Interviewer: The site offers hydrocarbon side chains mixed with amides and charges, mostly on helices. How does a binder cover the greasy parts while giving the polar groups partners?

Designer: That is the problem for this nanobody, whose target is a DUF4351 domain-containing protein from Cyanophyceae. The complexes are modelled, so every structure and binding outcome here is a prediction rather than a measurement.

Interviewer: The target sequence is: MSSLYFQAELSTILPQQQEGVMEIVTSWMEQGMRQATVSLVQRLLNRRCGGISPELDLAVQQLSTPQLEELSEALLDFTSEADLVAWLNERTEG

The starting nanobody is: QVQLQESGGGLVQAGGSLRLSCAASGITSANYRMAWYRQTPGKQRERIAIIKIMDSTKYVDSVKGRFTISRDDAKNTMYLQMNSLIPEDTAVYYCNLREMNEYGDEDFWGRGTQVTVSS

Predicted complex (target, then binder):
């Protein structure tokens, strides 16, 4: 519903300005969805592992969206913080 | 941009020791690992030591027990202590960093430093 109002307002400005506005709005939406995904994954990790060090919380925050999704599936089998460390190390080793 | 600069190479007698340093700058992620590679002319580059998150380390068999990888987070510097050197350790040694962040994975390389072990 709010998307329809945004499209209508966007049509009232020049095409070059429209592209710039859409890029900003898309960036905000992607940032918001990413922040929500990180928050959910961190909550699940705390539940599965009994707490995560600040260093590892930062490492999770800096994962890509595909990696966060991959982690959300893998964490179902985690029982400790060591499982998160192993998971991260496996992906950074190359 | 991550930049890596090796130092500490040189000429050393068999049985001797050297310590290599790799100064790093421009790291933007907590998800990175560092490694030492070496290469002799005509051969492919070989990863010989790696240091990962929480200082987890691995070594290839040919250097295990003789080489020690470490890092000093305050200086953003990785080290390779090389003891009991043999002529077969002669190579160009490269510092490598692999960084994983929200935009993807990337490897960065130093220019390399020559180590020559004379018999």
């Amino acid at each position: 519903m709010s998307s329809l109002y945004f499209q209508a307002e966007l049509s009232t400005i020049l095409p070059q300005q429209q592209e710039g506005v859409m890029e900003i709005v898309t960036s905000w939406m992607e940032q918001g969805m990413r922040q929500a995904t990180v928050s959910l994954v961190q909550r699940l990790l705390n539940r599965r592992c009994g707490g995560i060090s600040p260093e590892l919380d930062l490492a999770v925050q800096q994962l890509s969206t595909p990696q966060l999704e991959e982690l959300s599936e893998a964490l179902l089998d985690f029982t400790s913080e060591a499982d998160l460390v192993a998971w991260l190390n496996e992906r950074t080793e190359g | 941009q991550v930049q890596l600069q090796e130092s500490g190479g040189g000429l050393v007698q068999a049985g001797g020791s050297l310590r290599l340093s790799c100064a790093a700058s421009g790291i933007t992620s907590a998800n990175y690992r560092m490694a030492w590679y070496r290469q002799t002319p005509g051969k492919q580059r070989e990863r010989i030591a790696i240091i990962k998150i929480m200082d987890s380390t691995k070594y290839v068999d040919s250097v295990k027990g003789r080489f020690t990888i470490s890092r000093d987070d305050a200086k953003n510097t990785m080290y390779l202590q090389m003891n009991s050197l043999i002529p077969e350790d002669t190579a160009v040694y490269y510092c490598n960093l692999r960084e994983m962040n929200e935009y993807g994975d990337e490897d960065f390389w130093g220019r390399g430093t020559q180590v020559t072990v004379s018999s």

Numbering runs sequentially along each chain, with no antibody scheme. Each round alters the working design, the best binder so far. What does E102P do in CDR3?

Designer: E102 rests against target R34 and forms a backbone-to-backbone hydrogen bond with target Q62. With proline, computed binding goes down. No reliable pose emerges, perhaps because proline restricts the loop and lacks a backbone NH.

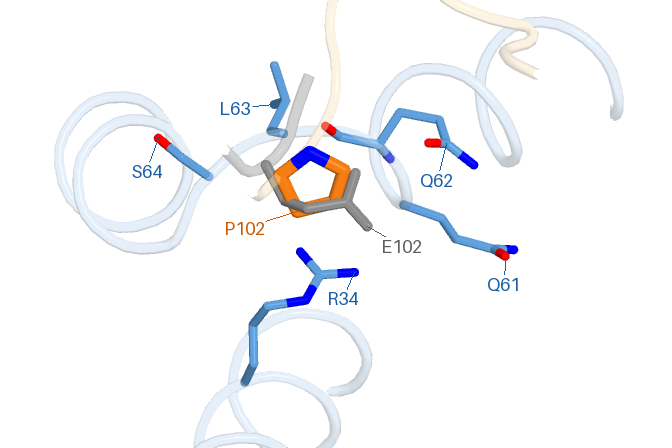
E102P near target R34 and Q62, with the old side chain gray, the new one orange and target residues blue. Each close-up shows one of several predicted models, with close polar atoms joined by dashes; the discussion ignores those that don't recur across predictions.

Interviewer: What about N31V in CDR1, with K52V and M54R in CDR2?

Designer: On the target, N31 hydrogen-bonds to the A59 backbone, K52 touches N89 and salt-bridges E93, and M54 lies against L56 and V85. The trio is predicted to impair binding. The pose is uncertain, and blame cannot be divided from this round alone.

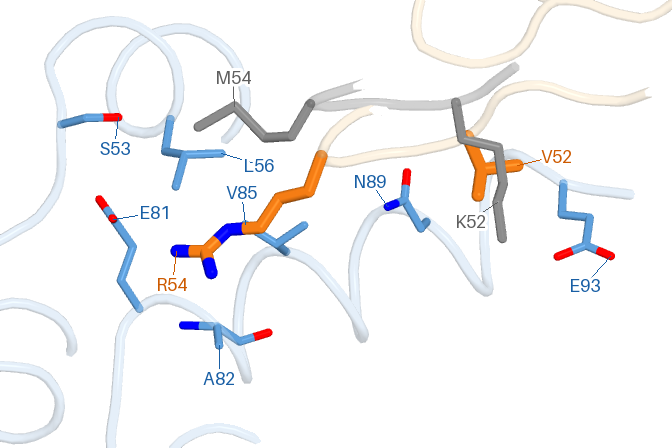
M54R and K52V overlaid on the earlier pose, near target L56, V85, N89 and E93.

Interviewer: And K52E by itself?

Designer: This reverses the charge of the lysine paired with target E93. The modelled interaction gets weaker. There is no dependable pose, but repulsion between neighboring carboxylates is a plausible cause.

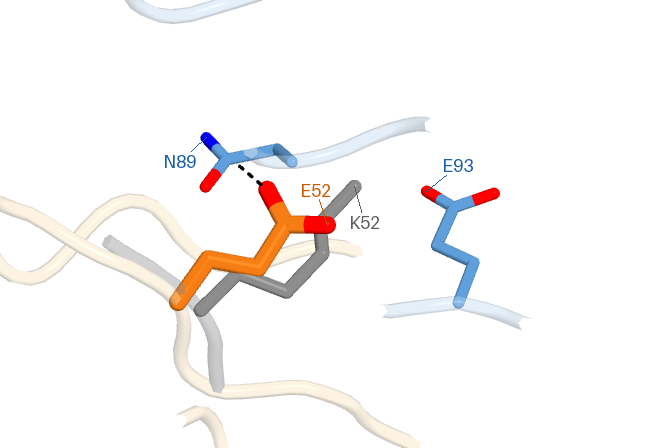
K52E beside target N89 and E93.

Interviewer: How do K58G, N101K and D105S fare together?

Designer: K58 in CDR2 also salt-bridges target E93, while N101 and D105 in CDR3 only graze the target around Q67. Computed binding stays about level, so the starting design remains. The salt bridge and some CDR1 contacts go, but K101 makes a backbone hydrogen bond to target Q67 and nearby binder residues reach target S64 and P66. Gains may offset losses.

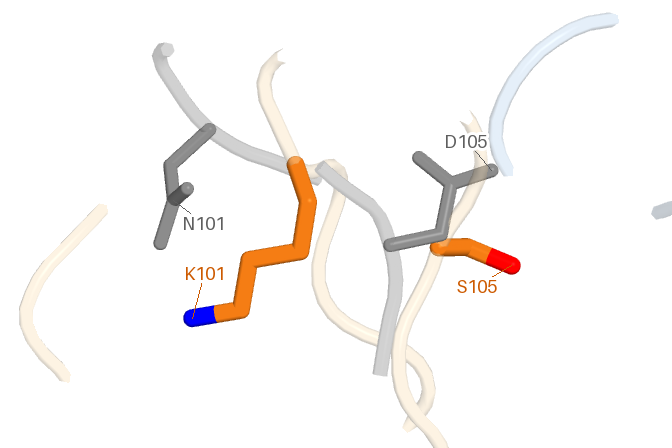
N101K and D105S, with the old binder overlaid on the new pose and no target residue close enough to draw.

Interviewer: What happens with N31V alone?

Designer: N31 sits against target A59 and hydrogen-bonds to its backbone. Valine is predicted to diminish binding. No clear pose results; it may give up that bond while being too short to gain useful packing.

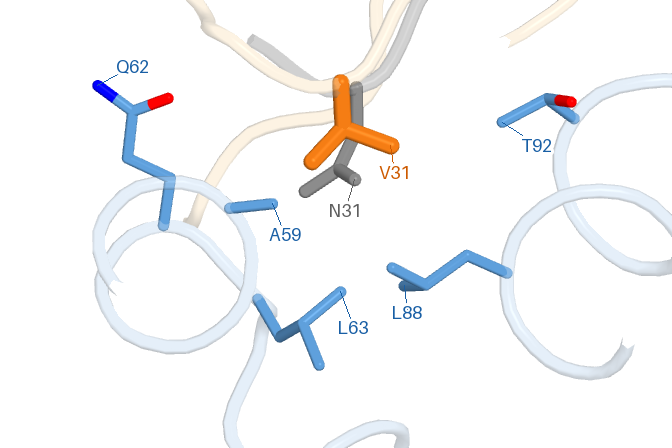
N31V near target A59, Q62, L88 and T92.

Interviewer: And D55N in CDR2?

Designer: D55 has no lasting contact with the target. The modelled interaction is essentially unchanged, and the substitution is left behind. Asparagine makes no lasting contact either, so this charge seems to matter little.

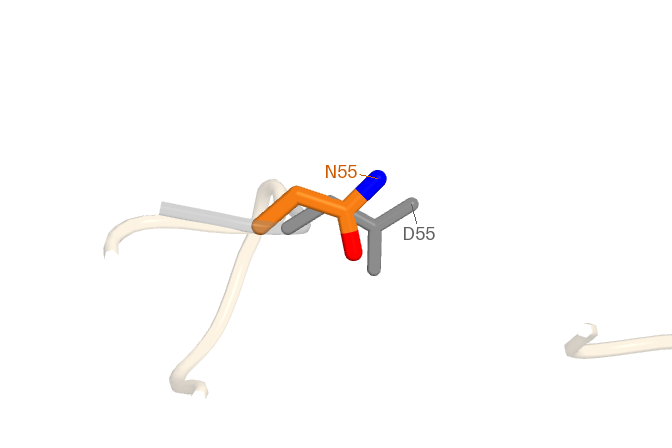
D55N, with no target residue close enough to draw.

Interviewer: Suppose K52L comes with M100F in CDR3?

Designer: K52 touches target N89 and pairs with E93, while M100 lies against target L63, Q67, R91 and T92. Computed binding holds roughly steady, so the pair is not adopted. L52 keeps the packing without the salt bridge, and F100 touches only target T92. Leucine apparently covers what lysine's hydrocarbon stem did.

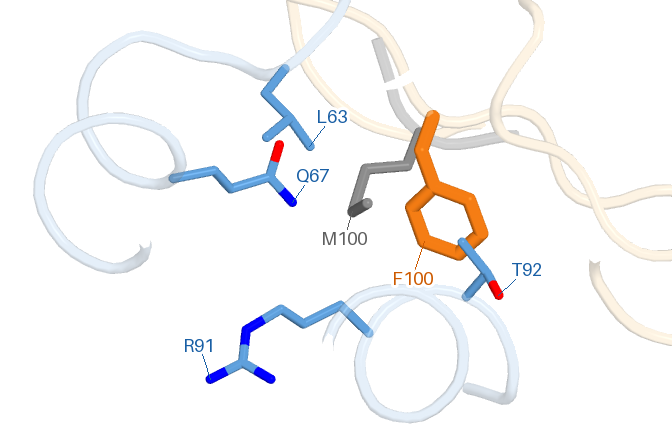
M100F near target L63, Q67, R91 and T92.

Interviewer: What about N31L, I53L and M54A?

Designer: N31 bonds to target A59, I53 in CDR2 rests on target L88 and N89, and M54 covers target L56 and V85. The modelled interaction gets much stronger, and this becomes the working design. L31 spans target A59, Q62, L88 and T92. L53 retains target L88 and a backbone hydrogen bond to N89, while A54 hardly reaches the target. Leucine's longer reach at 31 could supply packing that valine cannot, though no substitution here is tested alone.

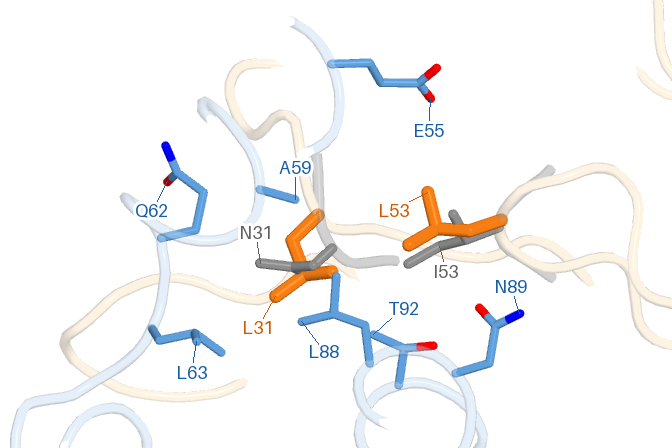
N31L and I53L near target A59, Q62, L88, N89 and T92.

Interviewer: From there, what does I50P do in CDR2?

Designer: I50 leans against target E93. Computed binding goes down sharply with proline. The pose is unresolved, but proline probably disturbs the strand supporting CDR2.

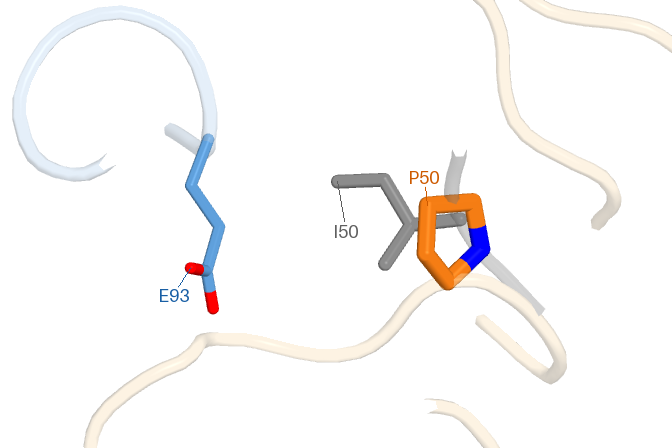
I50P overlaid on the earlier pose, beside target E93.

Interviewer: And R33H in CDR1?

Designer: R33 rests on target T92 and hydrogen-bonds to the backbones of T92 and E93. Histidine is predicted to impair binding. It keeps the T92 contacts but loses the E93 bond, and binder I50 also leaves E93. Arginine's length probably helps it span both residues.

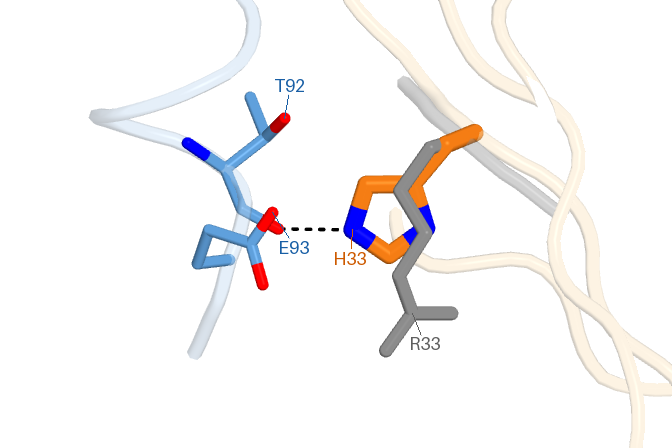
R33H beside target T92 and E93.

Interviewer: How about L53E with N101R?

Designer: L53 sits on target L88 and bonds through its backbone to N89, whereas N101 just brushes target Q62. The modelled interaction gets far weaker. No trustworthy pose remains. A carboxylate against leucine would be costly, though the arginine may contribute.

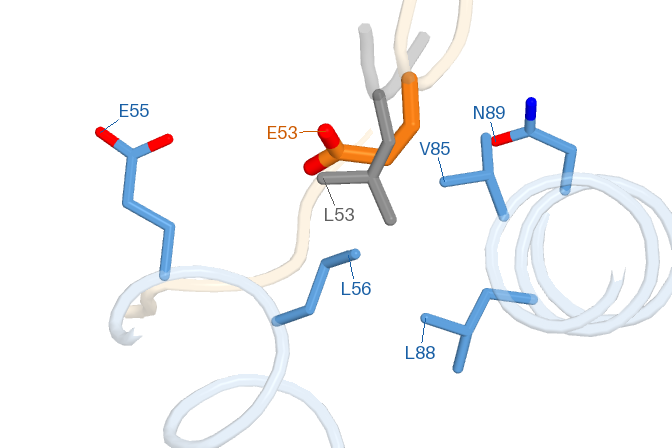
L53E near target L56, V85, L88 and N89.

Interviewer: What does L31R bring?

Designer: L31 contacts target A59, Q62, L88 and T92. With arginine, computed binding goes down. R31 touches target A59, Q62 and L63 but leaves L88 and T92, and binder R33 and R47 lose hydrogen bonds to the target E93 backbone. This partly greasy hollow seems to suit a charge poorly.

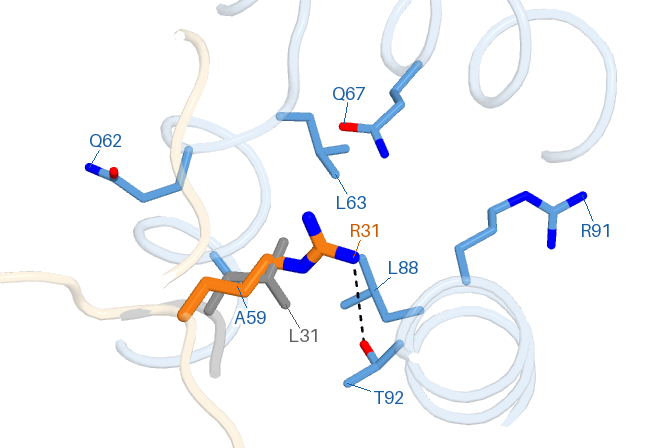
L31R near target A59, Q62, L63, L88 and T92.

Interviewer: And S29Q in CDR1 with E102F?

Designer: S29 hydrogen-bonds to target Q62. E102 shares a backbone bond with that residue and now salt-bridges target R34. The pair is predicted to diminish binding greatly. Q29 scarcely meets target Q62, while F102 keeps the backbone bond and touches target R34 and S64. Added bulk may fit poorly, as lost polar contacts need not explain the drop.

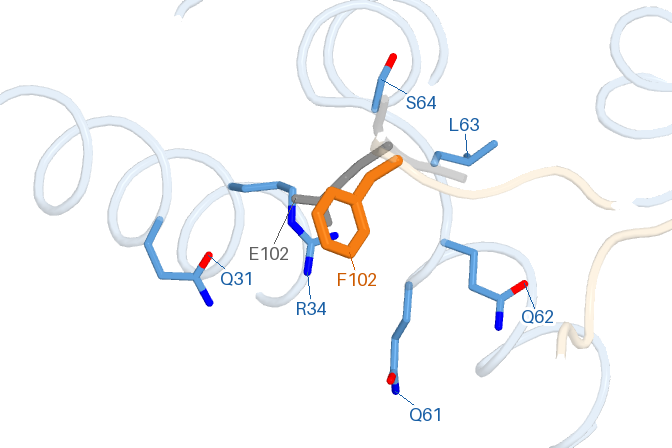
E102F near target R34, Q62 and S64.

Interviewer: What does E102P do in this background?

Designer: It removes the glutamate that pairs with target R34 and bonds to Q62. Here it is predicted to boost binding, and it joins the working design. P102 nestles against both residues, although the salt bridge, the backbone bond and binder S29's hydrogen bond to Q62 disappear. The contacts do not explain the reversal from round one. Proline may stiffen a loop shape that suits the binder only after the substitutions at 31, 53 and 54.

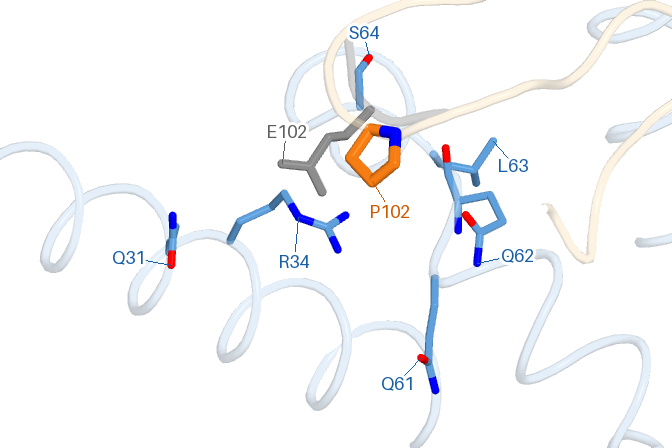
E102P near target Q31, R34 and Q62.

Interviewer: What about S29G and L31R, with Y103S in CDR3?

Designer: L31 now lies against target A59, Q62 and T92. S29 only skims target Q62, and Y103 skims target Q31 and R34. Computed binding goes down steeply. G29 and S103 have no stable contacts, R31 hydrogen-bonds to target T92, and binder R33 takes over K52's salt bridge to target E93. Arginine at 31 is again suspect, though the others may add to the loss.

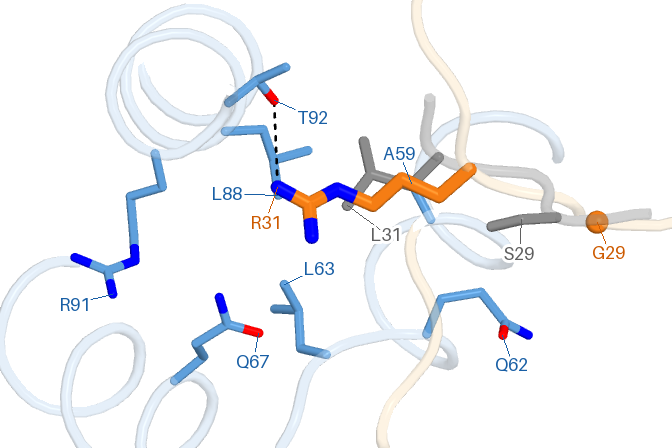
L31R and S29G, with target A59, Q62 and T92.

Interviewer: And L53S with P102N?

Designer: L53 covers target L88, and P102 meets target R34 and Q62. The modelled interaction becomes much weaker. No pose is convincing. Reduced hydrophobic cover, a looser CDR3 or both could be responsible.

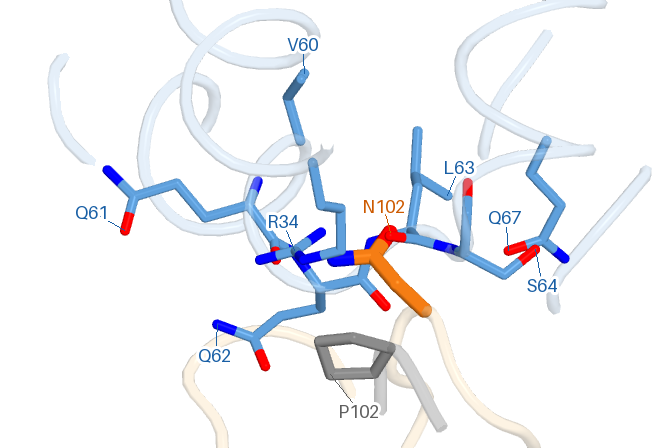
P102N overlaid on the earlier pose, near target R34 and Q62.

Interviewer: How do K52L and M100F fare on the present working design?

Designer: K52 still touches target N89 and salt-bridges E93, but M100 now contacts only target T92. The pair is predicted to improve binding and is kept. L52 packs against target N89 and E93, F100 against T92, and binder R98 gains a hydrogen bond to the target G94 backbone. Unlike in round seven, methionine has no wider contacts to surrender, which may explain the difference. Neither substitution earns separate credit.

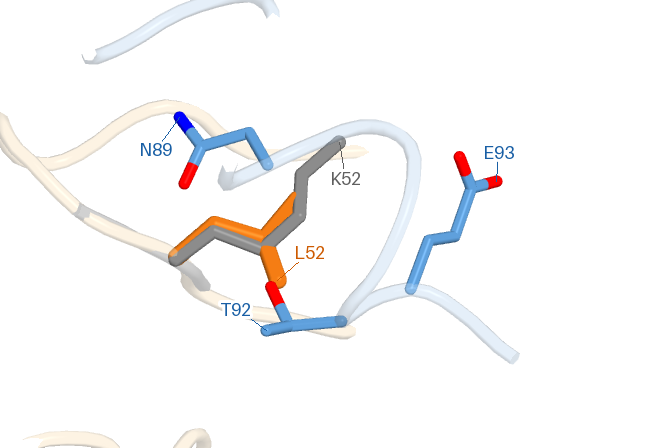
K52L near target N89, T92 and E93.

Interviewer: Which design comes out best overall?

Designer: That one, carrying N31L, K52L, I53L, M54A, M100F and E102P. Its computed binding is far stronger than at the start, and its interface is confidently modelled. Its sequence is: QVQLQESGGGLVQAGGSLRLSCAASGITSALYRMAWYRQTPGKQRERIAIILLADSTKYVDSVKGRFTISRDDAKNTMYLQMNSLIPEDTAVYYCNLREFNPYGDEDFWGRGTQVTVSS

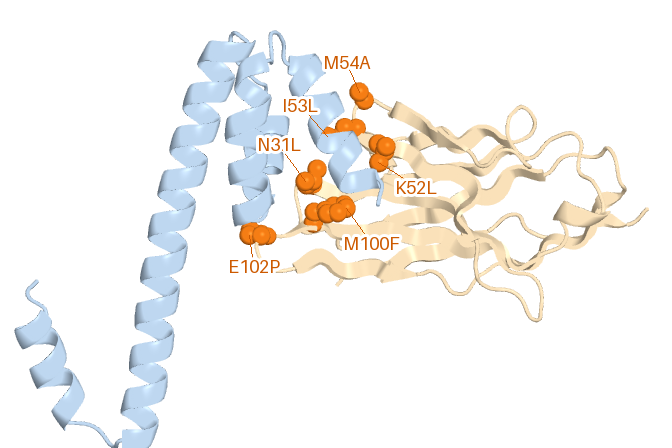
The whole final complex, with the target pale blue, the binder pale orange and side chains that differ from the start as orange spheres.

Interviewer: So what does this target want from a binder?

Designer: The predictions favor nonpolar packing supported by hydrogen bonds to the target backbone. That means leucine at binder position 31 against target A59, Q62 and T92, and leucine at 53 against target L88. Around target T92 and E93, they favor the long arginine at 33 and isoleucine at 50, with R47, K58 and R98 supplying polar contacts to target E93 and G94. Proline at 102, facing target R34 and Q62, and the L52 and F100 pair help only once other substitutions are in place.

They disfavor valine or arginine at 31, histidine at 33, proline at 50 and glutamate at 52. Polar residues at 53 and a bulky ring at 102 also look risky, though those appear only in combinations. Not every salt bridge needs keeping, and a substitution is best judged in the design that will carry it.